How can an antibody grip a site where a proline, a glycine and exposed aromatic rings lie among charged side chains? Nonpolar surfaces favor being covered, but each polar group stripped of water needs a new partner. That is the problem posed by this nucleotidyltransferase domain protein from Leptospira wolbachii.

Target: MAGLFFFQNRDVLKMIQNEIKEKLRQIAKSHEKDGLEIIGYFGSFATNSENNKSDLDVLFRTTKIAADKYPGWKIFNLYEEVRKELEEEFKLKVDLADIDALTEIGKKYIIPSVVYV

Starting antibody Fv: VH: DVQLQESGPSLVKPSQTLSLTCSVTGDFSTFTRWSWIRKFPGNRLEYMGYVNYLGFINYNPSLKSRISITRDTSKNQYYLDLNSVTTEDTATYYCANGPLEYWGQGTLVTVSA VL: DIVLTQSPATLSVTPGNSVSLSCRASQSVDTFLHWYQQKSHESPRLLIKAASTRLSGIPSRFSGSGSGTDFTLSINSVETEDFGMYFCQQDETYPLTFGGGTKLEIK

A model of the two together, with the target as the first chain:
Amino acid sequence: MAGLFFFQNRDVLKMIQNEIKEKLRQIAKSHEKDGLEIIGYFGSFATNSENNKSDLDVLFRTTKIAADKYPGWKIFNLYEEVRKELEEEFKLKVDLADIDALTEIGKKYIIPSVVYV
Amino acid sequence: DVQLQESGPSLVKPSQTLSLTCSVTGDFSTFTRWSWIRKFPGNRLEYMGYVNYLGFINYNPSLKSRISITRDTSKNQYYLDLNSVTTEDTATYYCANGPLEYWGQGTLVTVSA
Amino acid sequence: DIVLTQSPATLSVTPGNSVSLSCRASQSVDTFLHWYQQKSHESPRLLIKAASTRLSGIPSRFSGSGSGTDFTLSINSVETEDFGMYFCQQDETYPLTFGGGTKLEIK
Repeated sequence: MAGLFFFQNRDVLKMIQNEIKEKLRQIAKSHEKDGLEIIGYFGSFATNSENNKSDLDVLFRTTKIAADKYPGWKIFNLYEEVRKELEEEFKLKVDLADIDALTEIGKKYIIPSVVYV
Repeated sequence: DVQLQESGPSLVKPSQTLSLTCSVTGDFSTFTRWSWIRKFPGNRLEYMGYVNYLGFINYNPSLKSRISITRDTSKNQYYLDLNSVTTEDTATYYCANGPLEYWGQGTLVTVSA
Repeated sequence: DIVLTQSPATLSVTPGNSVSLSCRASQSVDTFLHWYQQKSHESPRLLIKAASTRLSGIPSRFSGSGSGTDFTLSINSVETEDFGMYFCQQDETYPLTFGGGTKLEIK
């Protein structure tokens, strides 16, 4: 039987967010040479409404380094590589979203909820 | 389910600038690069370059400083300018997305005096 | 630039027979090699991406294989609608390059 813990302490919630940020920073650093930047995360984990089926929604950007280094279909291999690394690190499903390719609706709902790294 | 359509003149005189427009419609939110490709008589295909929605460009070195690819994101239009054309620039010109999955119908441009 | 050499230049085949088209790269392109069909007066159509992954809607008689420098497009039991030009294309590095094509024609 799992213990019943009532977590109403904002310091505990801040500590969970700091763990997510640090893991994102570590993976982002290893891809700096590839021109991929992790901006932050959003969705249920950013609003503390996650459950055991929640995906981690990660917001990223590419630079000209990535644009030149990863032609055509090759850029999607970079995205998949990063997504798989994040899934191994977090042990849950990860969805990547390109901040620079968001629709106006996406911008309206995603940007305000982002926890920046 | 993205659609691309090329438009522009079909005849250009030598030494002039060839100018084409690619109009993009449909679900293009996942595509960030828009490419130009041309097909010469004799079935040789040449990648010309891309522009992305942020304005990053990459041109085939074979075109040197003759090529310019620009964009108007408010119209979802992408433009090809090829300066100082010769009869050797006669080709069918296509626009396509970054991975070259979706192509326009192509437009034949003849360079002739 | 990476040069893609396709052979044969022309392939004459009776419908119902099977064929293989070759694409050889001047240096490794890993699996970043793609196959297109272009029929008369049409735009190129992507058949196979990443050497072997068939696109949605492409008949199962088309298959691709290879990695590195040697690639093959196979068409089992050629149908009359399959005649036309076939191009390989690499996106390992810029500029993107195409092979010279193989014309598949009725025997």

Numbering is sequential along each chain. All structures and mutation effects here come from computational prediction, not measurement. Each round mutates the template, the best design so far.

## Round 1: A hydroxyl

Does light-chain Tyr94Phe improve predicted binding? No, it declines sharply. This CDR-L3 tyrosine rests against target Pro71, and the variant cannot be placed reliably. Phenylalanine keeps the ring, so the hydroxyl may matter, though that contact does not explain why.

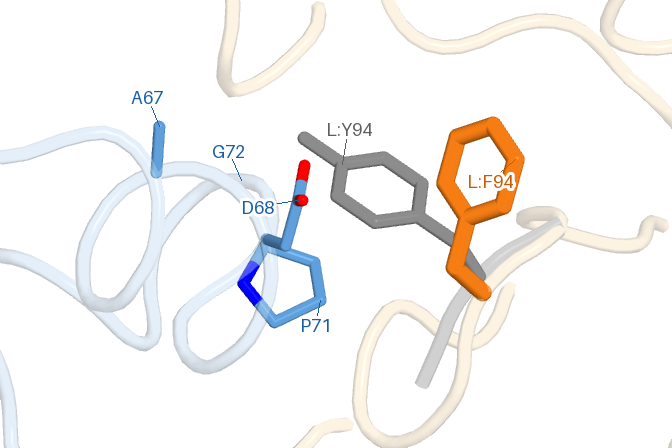
Light-chain Tyr94Phe on the template's pose near target Pro71, with the old side chain gray, the new orange and target residues blue. Here and below, any dashes link polar atoms that lie close in one sampled model; the discussion ignores those that don't recur across predictions.

## Round 2: An acid in CDR-L1

Is light-chain Phe32Asp worth making for tighter binding? No, it is predicted to bind far worse. The ring lies against target Lys74 and Asn77, and aspartate yields no dependable pose. A possible charge pairing apparently cannot replace that broad surface.

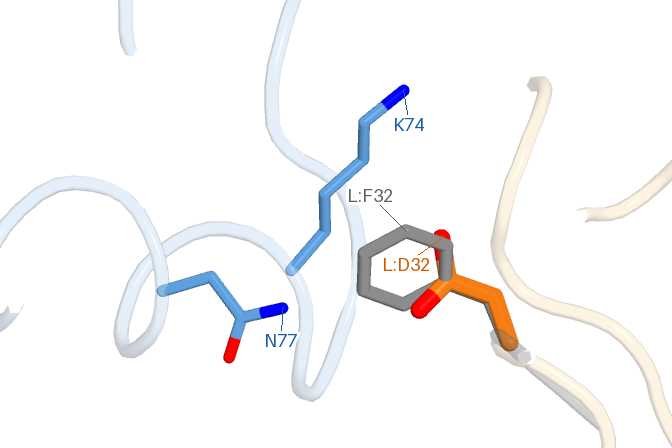
Light-chain Phe32Asp on the template's pose, with target Lys74 and Asn77.

## Round 3: A base in CDR-H2

Does heavy-chain Tyr50Lys enhance affinity, reduce it or leave it alone? It is predicted to be neutral. Tyrosine grazes target Ala67 and Asp68, while lysine only brushes Ala67 and forms no salt bridge. So peripheral a position probably has little to lose.

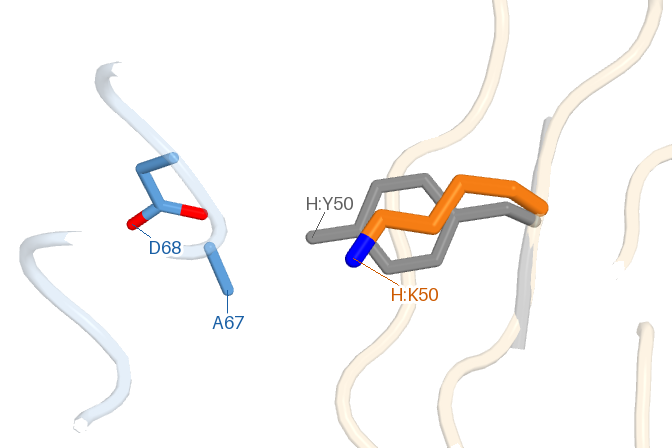
Heavy-chain Tyr50Lys with target Ala67 and Asp68.

## Round 4: An acid in CDR-L3

Is light-chain Tyr94Asp bad news? Yes, predicted binding suffers badly, and no reliable pose emerges. Aspartate offers no ring to cover target Pro71. Since phenylalanine also fails, the position seems to need ring and hydroxyl together.

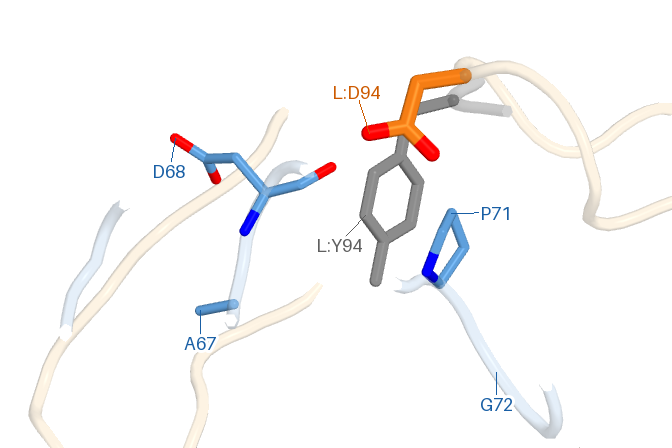
Light-chain Tyr94Asp on the template's pose near target Asp68 and Pro71.

## Round 5: Two aliphatic side chains

Should we expect heavy-chain Arg33Val/Tyr53Leu to boost binding? No, expect a steep decline. In CDR-H1, Arg33 hydrogen-bonds to the backbone of target Ala67 and Tyr70, which valine's side chain cannot do. In CDR-H2, Tyr53 covers target Asp100 and Ala101. The variant's placement is uncertain, and either mutation could be responsible.

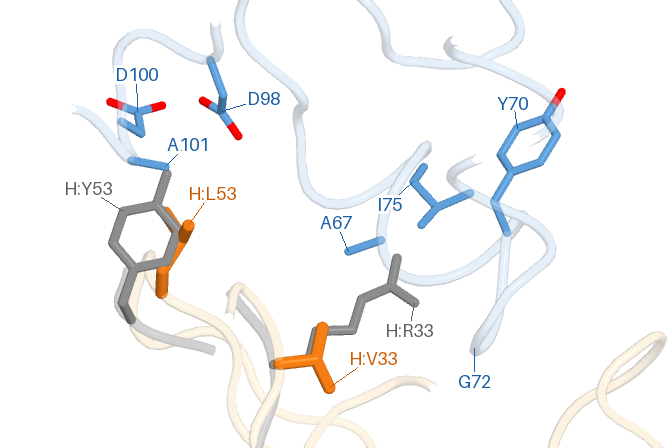
Heavy-chain Arg33Val/Tyr53Leu on the template's pose near target Ala67, Tyr70, Asp100 and Ala101.

## Round 6: Two phenylalanines

Does heavy-chain Phe56Glu with light-chain Phe32Leu improve on the template? No, predicted binding falls far, with no trustworthy pose. Phe56, in CDR-H2, leans on target Thr63 and Lys64, and Phe32 on target Lys74 and Asn77. Flat rings suit a lysine's hydrocarbon stem, but we cannot separate the two losses.

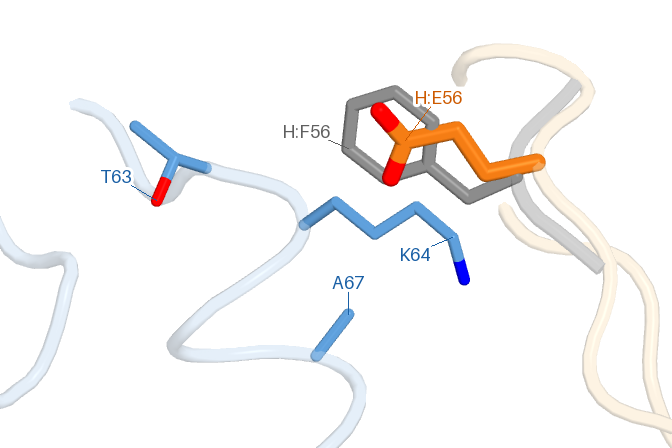
Heavy-chain Phe56Glu on the template's pose, with target Thr63, Lys64 and Ala67.

## Round 7: Two light-chain loops

Is light-chain Phe32Tyr/Asp91Ser worth synthesizing? No, it is expected to bind much worse, and its pose is unresolved. In CDR-L3, Asp91 touches target Pro71 and Gly72 and hydrogen-bonds to the Trp73 backbone. Serine may be too short for this, though the added hydroxyl at 32 could also interfere.

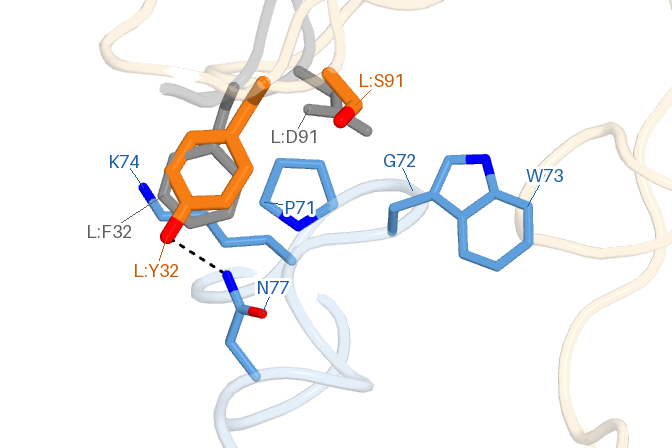
Light-chain Phe32Tyr/Asp91Ser with target Pro71, Gly72, Trp73, Lys74 and Asn77.

## Round 8: A glycine in CDR-H3

How should we classify heavy-chain Gly98Tyr? As strongly affinity-reducing, by prediction. Glycine just skims target Gly72, and tyrosine leaves no credible pose. The ring may lack room, or the loop may need glycine's backbone freedom.

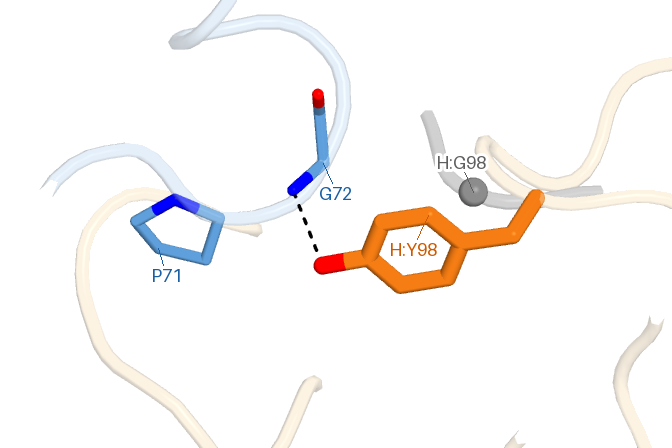
Heavy-chain Gly98Tyr with target Pro71 and Gly72.

## Round 9: A shifted branch

Does light-chain Leu96Ile spell trouble? No, the prediction is neutral. At this CDR-L3 position, leucine grazes target Pro71 and isoleucine meets it more fully. The similar side chains seem interchangeable, and the starting design remains the template.

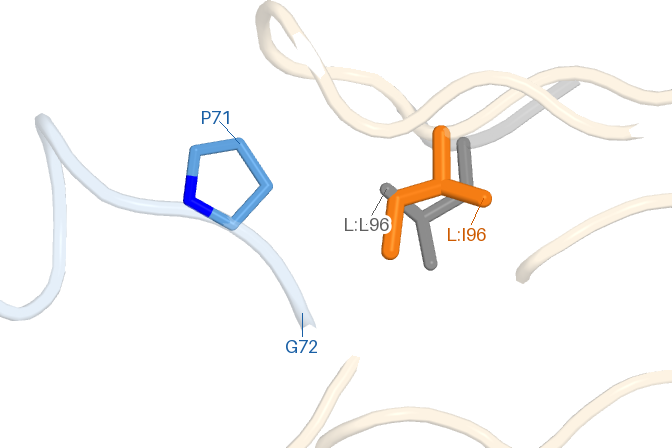
Light-chain Leu96Ile with target Pro71 and Gly72.

## Round 10: Ring to methyl

Should heavy-chain Tyr53Ala strengthen binding? Yes, a boost is predicted, and it becomes the template. Alanine keeps the contact with target Asp100 but gives up Ala101, while heavy-chain Thr32 settles against both. Heavy-chain Arg33 also trades its backbone bond to target Ala67 for one to Ala66. Removing bulk plausibly lets CDR-H1 sit closer.

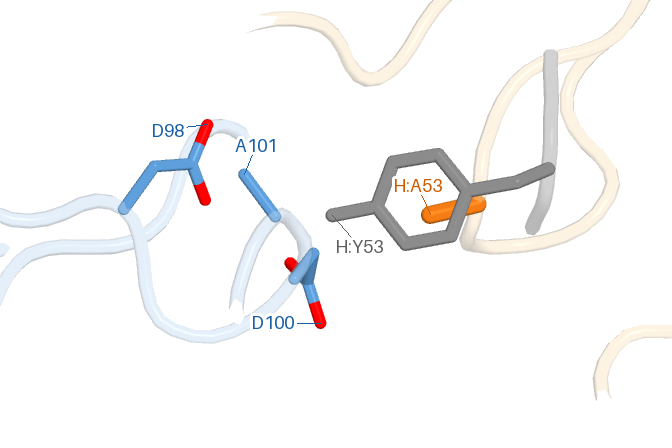
Heavy-chain Tyr53Ala with target Asp98, Asp100 and Ala101.

## Round 11: A proline in CDR-H3

Does heavy-chain Pro99Phe improve on this template? No, predicted binding drops greatly. Like proline, phenylalanine touches target Gly72, Trp73 and Phe76 and keeps a backbone bond to Trp73. But heavy-chain Phe31 loses target Phe76, and Thr32 loses target Asp100 and Ala101. The larger ring may prop CDR-H1 away.

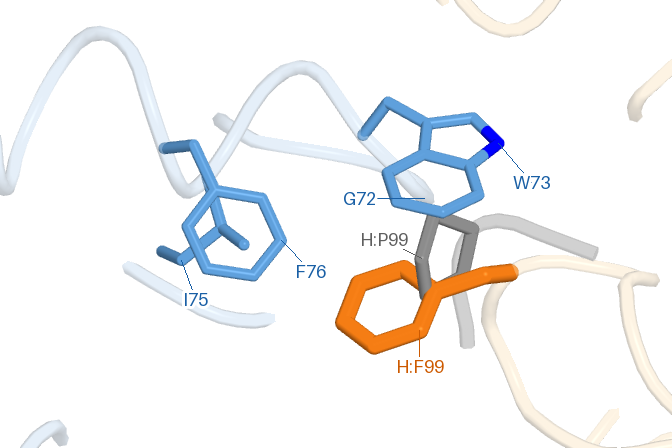
Heavy-chain Pro99Phe with target Gly72, Trp73, Ile75 and Phe76.

## Round 12: A charge in CDR-L3

Is light-chain Glu92Val worth making? No, it is predicted to bind far worse. Valine preserves the backbone hydrogen bond to target Lys74 but cannot form glutamate's salt bridge with it. That pairing probably matters, although some heavy-chain contacts also slip.

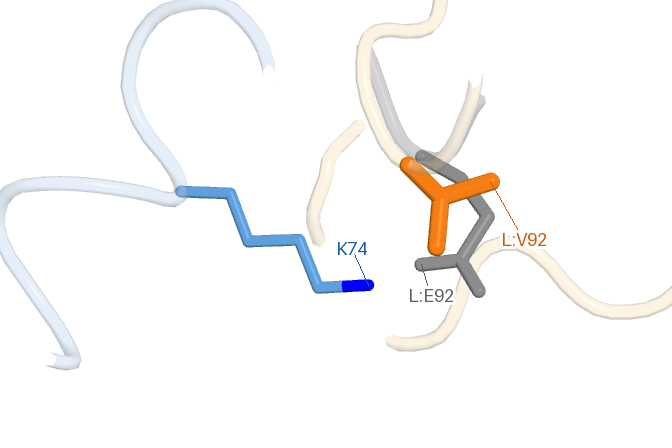
Light-chain Glu92Val with target Lys74.

## Round 13: Two polar side chains

Is heavy-chain Phe28Ser/Leu54Arg enhancing, reducing or neutral? It is predicted to enhance affinity, and both mutations enter the template. In CDR-H1, Phe28 only brushes target Ala101, and serine makes no lasting contact. In CDR-H2, Arg54 keeps leucine's contact with target Asp100, lies along Arg61 despite their like charges, and hydrogen-bonds to the Thr62 backbone. Light-chain Tyr94 also gains a bond to target Ala67's backbone. Arginine's polar reach may help, but neither mutation is tested alone.

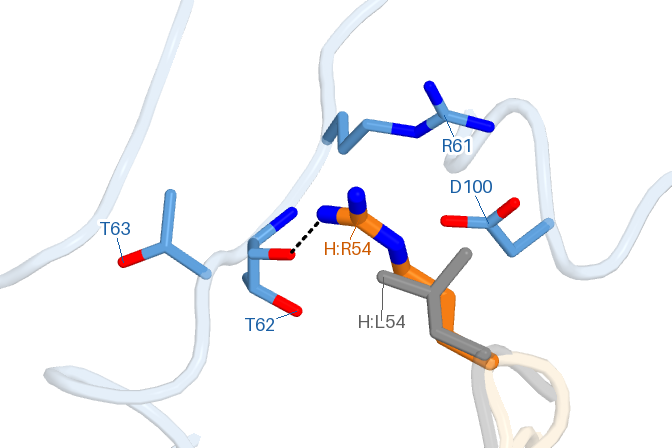
Heavy-chain Leu54Arg with target Arg61, Thr62, Thr63 and Asp100.

## Round 14: A ring in CDR-L3

Is light-chain Asp91Phe bad news? Yes, modelled binding suffers heavily. Phenylalanine touches target Pro71, Trp73 and Lys74 but loses Gly72 and the hydrogen bond to Trp73's backbone. Heavy-chain Phe31 and Thr32 lose contacts too. The spot seems to need a compact hydrogen-bond acceptor.

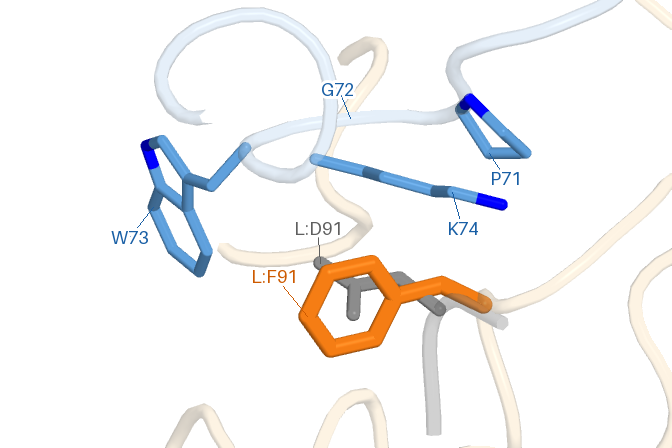
Light-chain Asp91Phe with target Pro71, Gly72, Trp73 and Lys74.

## Round 15: Moving a charge

Should we expect a boost from heavy-chain Ser29Lys/Arg54Gln? No, expect about the same binding, so the template stays. In CDR-H1, serine skims target Ala101, and lysine also brushes Leu102 and Thr103. Gln54 leaves target Arg61, keeps the Thr62 backbone bond and hydrogen-bonds to Asp100. Hydrogen bonding may matter more than charge here, unless the mutations offset each other.

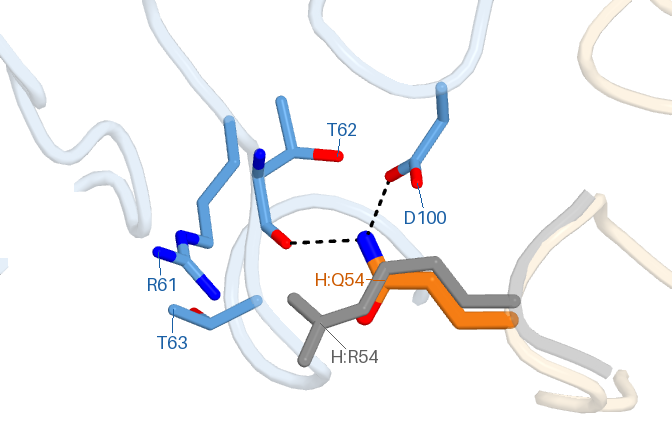
Heavy-chain Arg54Gln with target Arg61, Thr62, Thr63 and Asp100.

## Round 16: Both CDR3 loops

Does heavy-chain Pro99Glu with light-chain Asp91Leu improve predicted binding? No, it declines severely, and the pose shifts. Glu99 loses target Gly72 and the backbone bond to Trp73. Leu91 bonds to Trp73 through its own backbone but leaves Pro71 and Gly72. Either change could unseat the antibody from this loop.

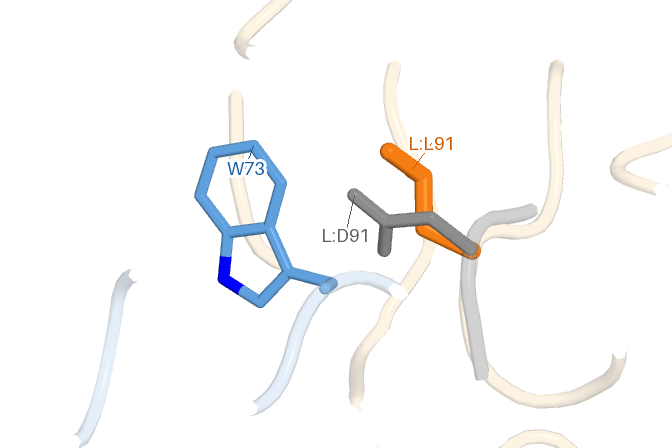
Light-chain Asp91Leu with target Trp73, the template laid onto the variant's pose.

## Round 17: Two small alcohols

Is heavy-chain Pro99Thr with light-chain Asp91Ser worth synthesizing? No, predicted binding is much weaker. Thr99 holds target Gly72 and Trp73 but loses Phe76. Ser91 retains only Pro71, losing the Trp73 hydrogen bond, and heavy-chain Phe31 and Thr32 again lose contacts. Small and polar seems insufficient, though the blame cannot be divided.

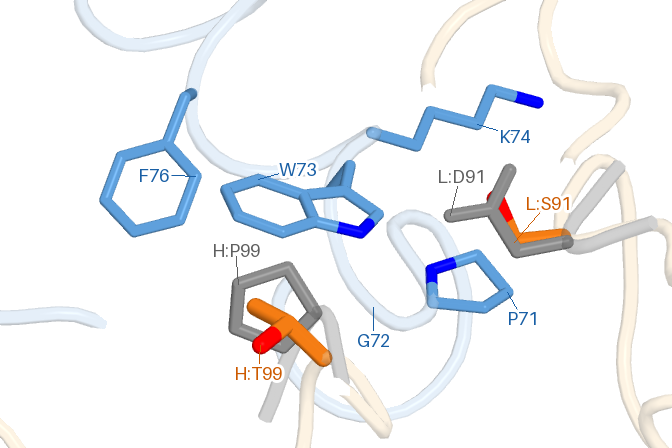
Heavy-chain Pro99Thr and light-chain Asp91Ser with target Pro71, Gly72, Trp73, Lys74 and Phe76.

## What does this target want?

The best design, from round 13, carries heavy-chain Phe28Ser/Tyr53Ala/Leu54Arg. It has a confidently modelled interface and is predicted to bind far better than the start.

Final design: VH: DVQLQESGPSLVKPSQTLSLTCSVTGDSSTFTRWSWIRKFPGNRLEYMGYVNARGFINYNPSLKSRISITRDTSKNQYYLDLNSVTTEDTATYYCANGPLEYWGQGTLVTVSA VL: DIVLTQSPATLSVTPGNSVSLSCRASQSVDTFLHWYQQKSHESPRLLIKAASTRLSGIPSRFSGSGSGTDFTLSINSVETEDFGMYFCQQDETYPLTFGGGTKLEIK

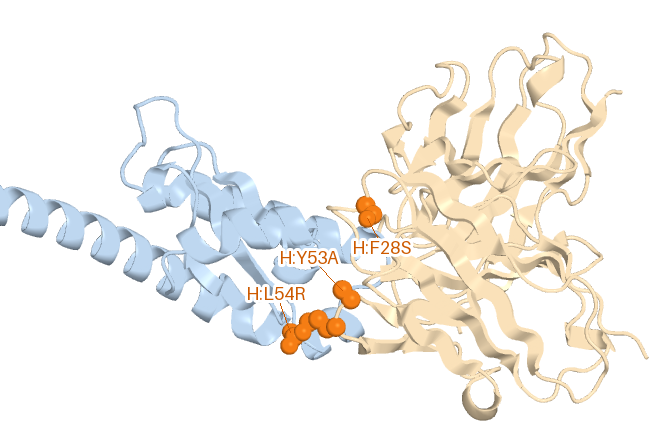
The final complex, target pale blue and antibody pale orange, with mutated side chains as orange spheres.

The predictions favor a close fit around target Pro71 through Lys74. On the light chain, that means Asp91 bonding to the Trp73 backbone, Glu92 pairing with Lys74, Phe32 lying against Lys74 and Tyr94 covering Pro71. On the heavy chain, it means compact Gly98 and Pro99. Heavy-chain Arg33 and Phe56 also look worth keeping, though neither is changed alone.

Near target Asp100, the predictions favor a small side chain at heavy-chain 53 and, less certainly, a long hydrogen-bond donor at 54 that reaches target Thr62. They disfavor bulk at heavy-chain 98 and 99 or light-chain 91, removing the acid at light-chain 92, and trading the rings at light-chain 32 and 94 for aspartate.